# Fitting a helical minibinder to the thioesterase YbgC

A binder that covers a charged or polar group takes away its water and must offer a suitable partner in return. The chosen site on the bacterial acyl-CoA thioesterase YbgC posed this problem across a patch of strands and loops, where arginines, an aspartate and threonines lay among nonpolar side chains.

The target sequence, possibly one domain of the protein, was: MNAETDRFLAVTLDVRVSTYDIDYAGHVSNISYFRWLEDMRLKILEEYFPLDELMQEGYMPILAGSQIKYKRAIRLFDKPKGEMWISDITAATMTFTGRFLVNGEVCTEASHQGLFISSTTARPCRLPPRIVEAYKTWQEKK

The starting sequence of the 89-residue minibinder was: SAMEYYEKAMEALESGDEEKFKEMLQKMLEIAGNAEDEEDQLEILLDLFALLLKMKENGYDPEQIQQLAQIIQNFLPDYAEDVQAIINQ

Predicted complex (target, then binder):
Amino acid sequence: MNAETDRFLAVTLDVRVSTYDIDYAGHVSNISYFRWLEDMRLKILEEYFPLDELMQEGYMPILAGSQIKYKRAIRLFDKPKGEMWISDITAATMTFTGRFLVNGEVCTEASHQGLFISSTTARPCRLPPRIVEAYKTWQEKK
Amino acid sequence: SAMEYYEKAMEALESGDEEKFKEMLQKMLEIAGNAEDEEDQLEILLDLFALLLKMKENGYDPEQIQQLAQIIQNFLPDYAEDVQAIINQ
């Protein structure tokens, strides 16, 4: 069990594995993992920094990188729990750490590096100030 | 200006002119290394990120991208975490 105060902007996702998620080997396909990870990234933004507001302010989120480690395959009747939080913030980038657990065991680990594009310049820009300020506030109370 | 060098670096990258790319990149890095204001330094770093992202989009060898990232880190060591975040796949 992860303490909410130990992780910045943590979310969870109860995943329903459907037949269309399964490849011919009986394992969840890589595309399904990417979709679930994206759902969690969007959930973090929606709960804490609404994406529609960021986009109205001229911030367009993009992924610079995505790394997924498949430690153990997820299967049709598993009940995976997704967890994701922001594990690092720099001057221009955010790192999302994600994982999927089945029966309390980590089956998948993920790391995503995000940044924002300015709609005005069409180039990378600083992180939205309110995200940086929220992270600093969280660090001071930690 | 750093923007002029960036534009020429991007043109060289897209056309495959490696010698011009290296020359323009070096000029960008010199301006960034001499910048007194962190805001100015970050602006140039963001343009360097645009170059790295373009290389990834164009399918450059990861080792070539790592070489550029290492050069940027050597000139701007305070931003090494940002650079590594950009080049990770």
């Amino acid at each position: 069990m992860n303490a909410e105060t130990d992780r910045f902007l943590a979310v969870t996702l109860d995943v329903r594995v459907s037949t269309y998620d399964i490849d011919y080997a009986g394992h969840v396909s890589n595309i399904s993992y990417f979709r679930w990870l994206e759902d969690m990234r969007l959930k973090i933004l929606e709960e804490y920094f609404p994406l529609d507001e960021l986009m109205q302010e001229g911030y367009m989120p993009i992924l610079a990188g995505s790394q997924i480690k498949y430690k153990r395959a997820i299967r049709l009747f598993d009940k995976p729990k997704g967890e994701m939080w922001i594990s690092d913030i720099t001057a221009a980038t955010m790192t999302f750490t994600g994982r999927f657990l089945v029966n309390g065991e980590v089956c998948t680990e993920a790391s995503h590096q995000g940044l924002f594009i300015s709609s005005t310049t069409a180039r990378p820009c600083r992180l939205p100030p309110r995200i940086v300020e929220a992270y600093k506030t969280w660090q001071e109370k930690k | 200006s750093a923007m002029e060098y960036y534009e020429k670096a991007m043109e060289a990258l897209e056309s495959g002119d490696e010698e011009k790319f290296k020359e323009m990149l070096q000029k960008m890095l010199e301006i960034a290394g001499n910048a007194e204001d962190e805001e100015d330094q970050l602006e140039i770093l963001l343009d360097l990120f645009a170059l790295l992202l373009k290389m990834k989009e164009n399918g450059y060898d990861p080792e070539q991208i790592q070489q550029l990232a290492q050069i940027i880190q050597n000139f701007l060591p305070d931003y090494a975490e940002d650079v590594q975040a950009i080049i990770n796949q």

All structures and binding outcomes described here were computed rather than measured. Each variant was made from, and compared with, the parent sequence, meaning the best design up to that point.

Initially, the binder's helices 1 and 3 met the target loop running from Arg123 to Arg126. The binder's helix 5 lay against the target's Thr90 to Thr93 loop and neighboring strands.

## Helix 5 and the arginine-bearing loop

When Ala85→Lys was applied to the binder, predicted binding fell sharply. Ala85, in helix 5, had packed against the target's Thr93 and Gln113, and the variant could not be placed reliably on the target. This particular parent sequence may have accommodated a long, charged side chain poorly, and it was kept unchanged.

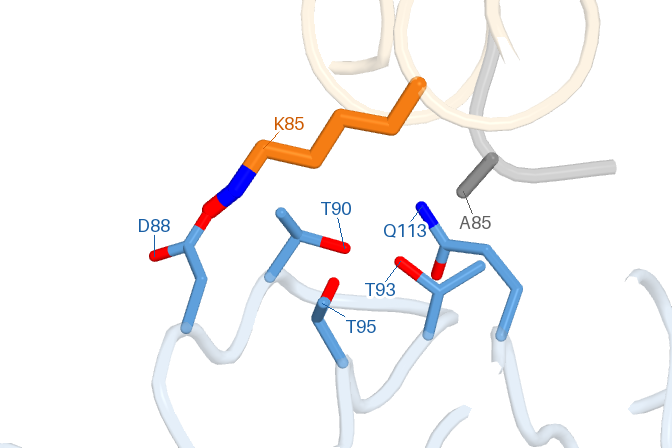
Ala85→Lys near the target's Asp88, Thr93, Thr95 and Gln113, with the old side chain gray, the new one orange and target residues blue. Here and below, any dashes link polar atoms that lie close in one sampled model; some don't hold up in repeat predictions, and the text doesn't count them.

Relative to the parent sequence, Ile31→Ala with Glu39→Arg made the modelled interaction much weaker. Ile31, in helix 2, had no persistent target contact, whereas Glu39, in helix 3, had formed a salt bridge and a backbone hydrogen bond with the target's Arg126. No dependable bound structure emerged. Charge repulsion was a plausible cause, but shortening Ile31 could also have loosened the binder's fold. Both mutations were discarded.

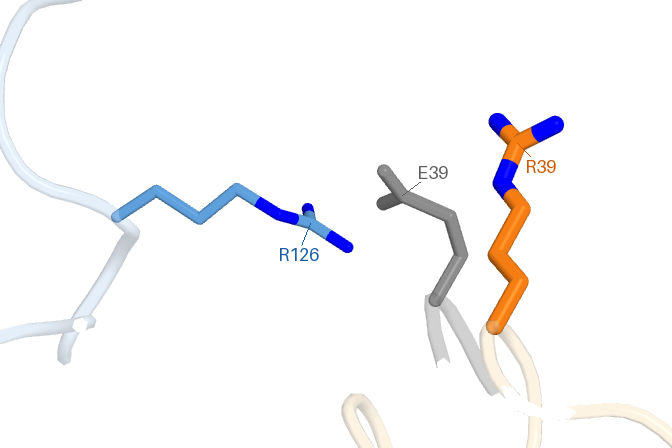
Glu39→Arg beside the target's Arg126, with the variant laid onto the parent's pose.

For Glu39→Asp, Leu46→Ala and Glu81→Asp together, the prediction was that binding deteriorated, and the set was dropped. Leu46, in helix 3, had rested on the target's Pro124 and Cys125. Glu81, in helix 5, had touched the target's Thr90 near the like-charged Asp88. The variant's position was uncertain, so lost nonpolar surface and the shorter reach of the acids remained inseparable explanations.

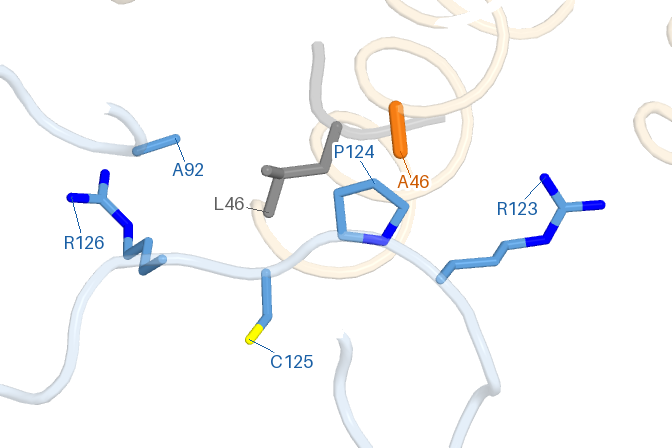
Leu46→Ala near the target's Pro124, Cys125 and Arg126.

The Glu43→Ser variant greatly reduced computed binding and was rejected. Glu43, in helix 3, had only grazed the target's Arg126, yet the variant had no well-defined pose. So light a contact did not explain the loss, although serine both removes a negative charge and favors a helix less than glutamate does.

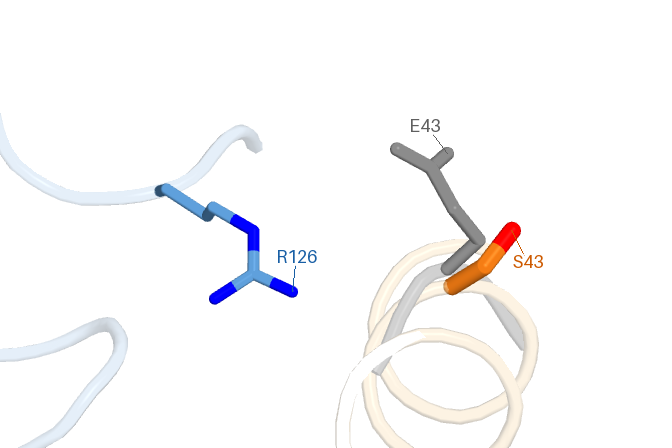
Glu43→Ser beside the target's Arg126.

The binder bearing Ile86→Val was predicted to hold the target better than the parent sequence. Ile86, in helix 5, had packed on the target's Thr93 and Leu115, while valine, one carbon smaller, merely brushed these and Ala64. Elsewhere, the binder's Phe49 gained packing on the target's Pro124, and its Glu39 lost the salt bridge to Arg126. The smaller side chain may have let the binder settle differently. This variant became the parent sequence.

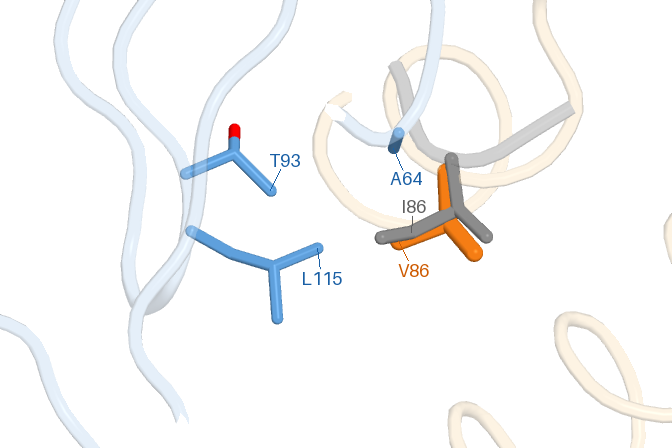
Ile86→Val among the target's Ala64, Thr93 and Leu115.

## The threonine-bearing loop and the face of helix 3

With Asp82→Met, predicted binding dropped steeply. Asp82, in helix 5, had packed on the target's Thr90 and Ala91 and hydrogen-bonded to Thr90 and the backbone of Ala91 and Ala92. Methionine kept only the packing on Thr90. The binder's Tyr79 also left the target's Ala91, although its Glu39 regained the salt bridge to Arg126. A carboxylate is well suited to accepting hydrogen bonds from a loop's exposed amides, a role methionine probably could not fill. Asp82 was retained.

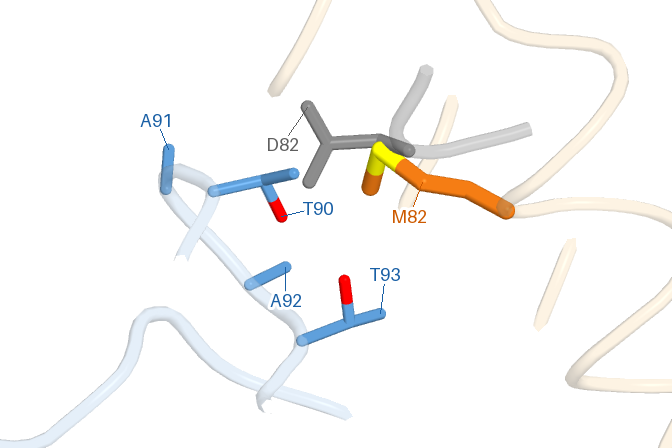
Asp82→Met against the target's Thr90, Ala91, Ala92 and Thr93.

Compared with the parent sequence, Leu42→Val, Leu46→Gln and the reversion Val86→Ile made the computed interaction far weaker, with no trustworthy pose. Leu42 had packed on the target's Ala91 and Arg126, and Leu46 on its Pro124 and Cys125. Making one leucine shorter and the other polar probably eroded this nonpolar face of helix 3, but the reversion also undid an earlier gain. None was adopted.

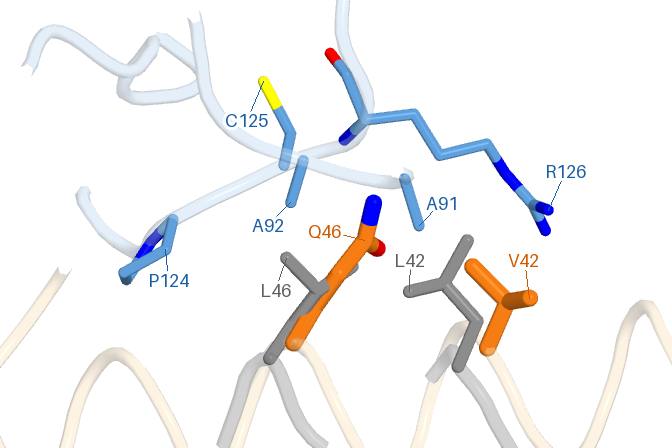
Leu42→Val and Leu46→Gln near the target's Ala91, Pro124, Cys125 and Arg126, with the variant laid onto the parent's pose.

The result for Phe49→Leu, Lys56→Tyr and Gln89→Asn was a decline in predicted binding. In helix 3, Leu49 only skimmed the target's Ala92 where phenylalanine had packed on Pro124, and Tyr56 lost the lysine's hydrogen bond to the target's Ala64 backbone. At the binder's tail, Asn89 packed on the target's Gly65 in place of a backbone hydrogen bond with Ser66. The salt bridge from the binder's Glu39 to Arg126 returned, apparently without offsetting these losses. No single mutation could be blamed, and the parent sequence stood.

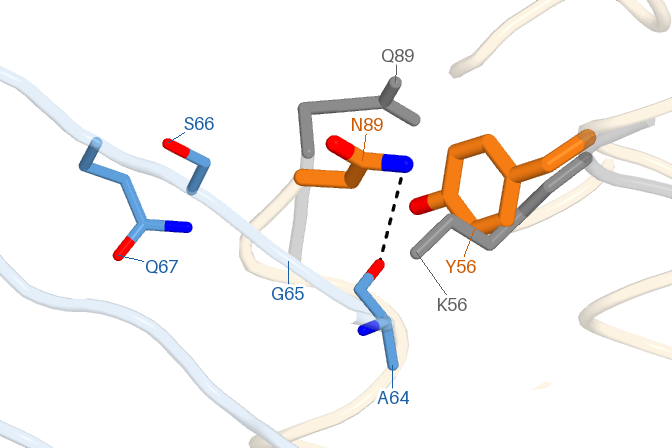
Lys56→Tyr and Gln89→Asn along the target's Ala64, Gly65, Ser66 and Gln67.

## Charged positions on helices 5 and 1

The variant combining Glu81→Phe and Ala85→Asp reduced modelled binding severely and was set aside. It removed an acid near the target's Asp88 but introduced another where alanine had packed on the target's Thr93 and Gln113. Repulsion from Asp88, the cost of burying a carboxylate or the bulk of phenylalanine might have been responsible, but there was no reliable pose to distinguish them.

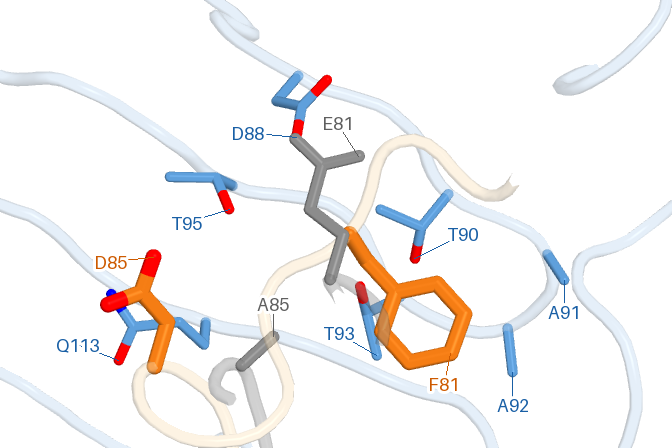
Glu81→Phe and Ala85→Asp near the target's Asp88, Thr90, Thr93 and Gln113, with the variant laid onto the parent's pose.

The binder bearing Ala85→Lys, now alongside Val86, was expected to bind more tightly than the parent sequence. Lysine preserved the alanine's packing on the target's Thr93 and Gln113, and added a salt bridge to Asp88 and a hydrogen bond to Thr95. The binder's Leu46 also gained packing on the target's Arg126. The same mutation had been strongly unfavorable in a parent that differed only in having Ile86, so valine may have allowed helix 5 to sit where the lysine could reach its partners. Lys85 was carried forward.

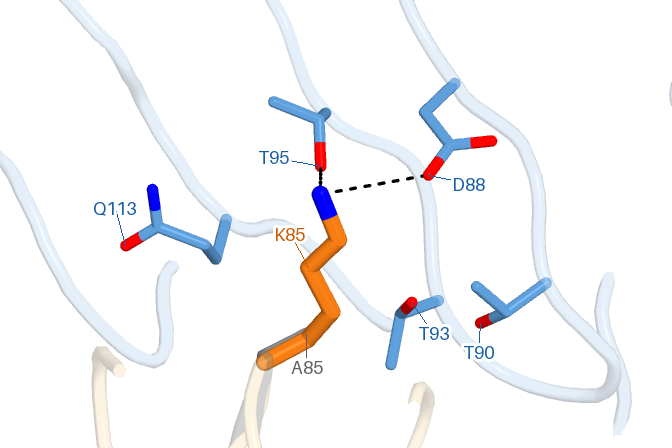
Ala85→Lys among the target's Asp88, Thr93, Thr95 and Gln113.

When Met3→Glu, Glu7→Gln and Gln89→Asn were introduced, predicted binding rose. In helix 1, Glu3 replaced methionine's packing on the target's Arg123 with a salt bridge, and Gln7 lightly touched that arginine where glutamate had made no lasting contact. Asn89 formed a backbone hydrogen bond with the target's Ser66, which Gln89 lacked in this parent, while the binder's Leu46 lost its packing on Arg126. The new charge pair was an appealing explanation, but it was not tested alone. All three mutations entered the parent sequence.

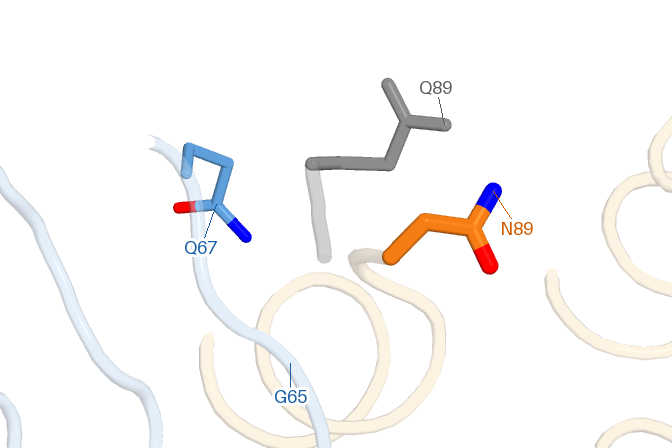
Gln89→Asn near the target's Gly65 and Gln67, with the old binder laid onto the new pose.

## Side-chain size along helix 3

Relative to the parent sequence, Glu43→Asp, Leu46→Phe and Asn88→His made the predicted interaction weaker. In this parent Glu43 formed a salt bridge with the target's Arg126, which the shorter aspartate lost. Phe46 kept the leucine's contacts and extended to the target's Ala92 and Arg126, but the binder's Leu42 lost its packing on that arginine.

At the binder's tail, His88 stayed on the target's Gln113 and added packing and a hydrogen bond to Gln67, which also gained a backbone hydrogen bond from the binder's Asn89. The disturbance around Arg126 may have outweighed these additions, and the variant was not kept.

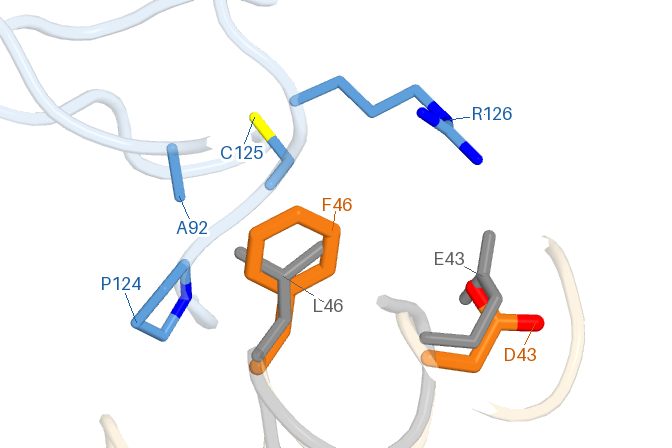
Glu43→Asp and Leu46→Phe near the target's Ala92, Pro124, Cys125 and Arg126.

For Ala50→Gly with Ala69→Gly, the computed outcome was improved binding. Gly50, in helix 3, only grazed the target's Pro124, on which alanine had packed, and position 69, in helix 4, had no regular target contact either way. The binder's Phe49 also left Pro124, while its Leu46 regained Arg126. Glycine usually destabilizes helices, and these contacts did not clearly explain the gain, though a small shift of helix 3 was possible. Both glycines were carried forward.

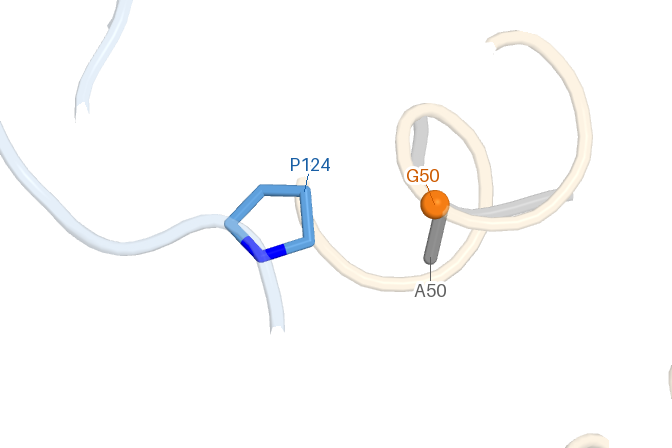
Ala50→Gly beside the target's Pro124.

The Leu42→Asn variant cut predicted binding drastically and had no credible pose. Leu42 had packed against the target's Arg126, whose hydrocarbon stem and flat face can support a nonpolar partner. The smaller, polar asparagine was probably a poor substitute, consistent with the earlier loss in the variant containing Val42. Leucine stayed.

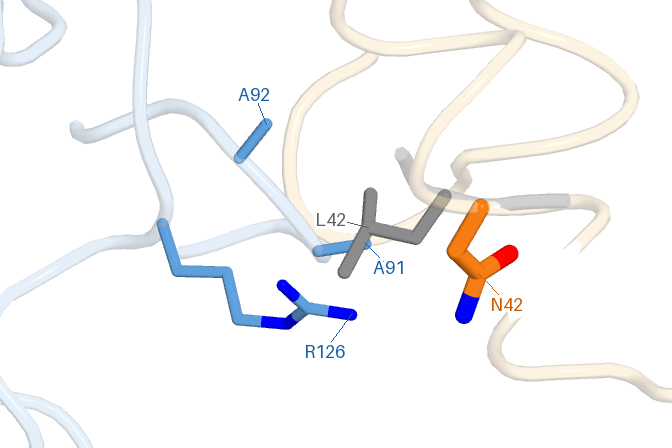
Leu42→Asn near the target's Ala91, Ala92 and Arg126, with the variant laid onto the parent's pose.

## Surface charges on the binder

The binder bearing Ala35→Glu was predicted to bind about as well as the parent sequence, which was retained. Neither side chain at this loop position made sustained contact with the target. A salt bridge from the binder's Glu43 to the target's Arg126 reappeared without evident benefit.

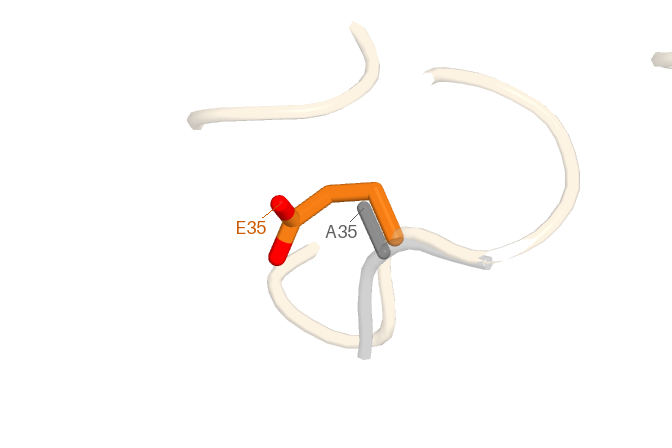
Ala35→Glu, with no target residue close enough to be drawn.

With Glu81→Lys, modelled binding stayed essentially flat. Lysine replaced the like-charge encounter with the target's Asp88 by a salt bridge, and both it and the binder's Lys85 gained packing on the target's Thr90. Because Lys85 already paired with Asp88, another positive charge may have added little. The mutation was not adopted.

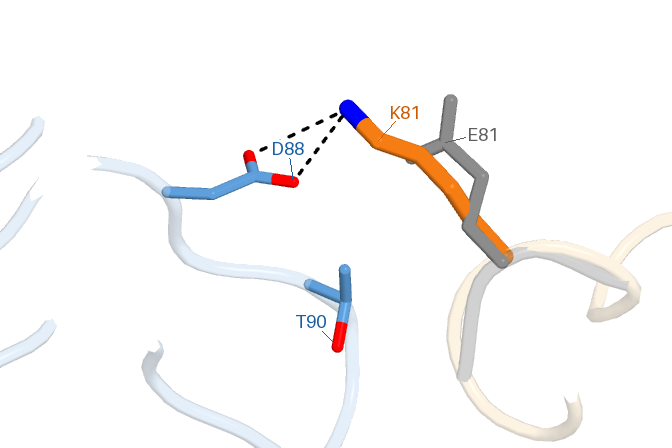
Glu81→Lys beside the target's Asp88 and Thr90.

Relative to the parent sequence, Lys20→Thr left the predicted interaction neither stronger nor weaker. Neither residue at this helix 2 position engaged the target consistently, which probably explained the indifference. Lys20 remained.

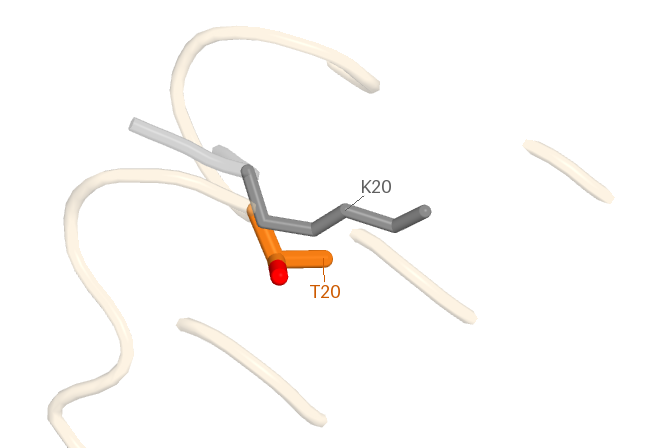
Lys20→Thr, with no target residue near enough to be shown.

## The assembled interface

The best design carried Met3→Glu, Glu7→Gln, Ala50→Gly, Ala69→Gly, Ala85→Lys, Ile86→Val and Gln89→Asn. It was predicted to bind far better than the starting design, through a confidently modelled interface.

Its sequence was: SAEEYYQKAMEALESGDEEKFKEMLQKMLEIAGNAEDEEDQLEILLDLFGLLLKMKENGYDPEQIQQLGQIIQNFLPDYAEDVQKVINN

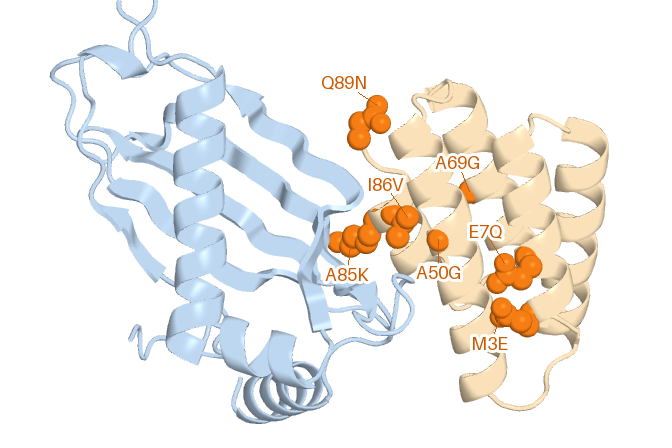
The whole final complex, with the target pale blue, the binder pale orange and side chains that differ from the start shown as orange spheres.

On helix 5 of the binder, the predictions favored aspartate at position 82 to hydrogen-bond with the target's Thr90 to Ala92 loop. They also favored lysine at 85 to reach the target's Asp88 and Thr95, provided that position 86 held valine rather than isoleucine.

Along the target's Pro124 to Arg126 stretch, the favored binder residues were leucines at 42 and 46, with glutamate at 43. The target's Arg123 was met by the binder's Glu3, Asp47 and Tyr6. The binder's Phe49, Leu53 and Tyr79 supplied further packing, its Asn88 lay against the target's Gln67 and Gln113, and its Lys56 and Asn89 hydrogen-bonded to the target's strand backbone. Most of these roles were seen in the models without being tested singly.

The predictions argued against methionine at binder position 82, asparagine at 42 and serine at 43. Less conclusively, because other mutations came with them, they disfavored arginine at 39, aspartate at 85, tyrosine at 56 and the replacements tried for Leu46. Overall, they favored nonpolar packing and charges placed within reach of a partner, with no assured reward for simply adding bulk or another salt bridge.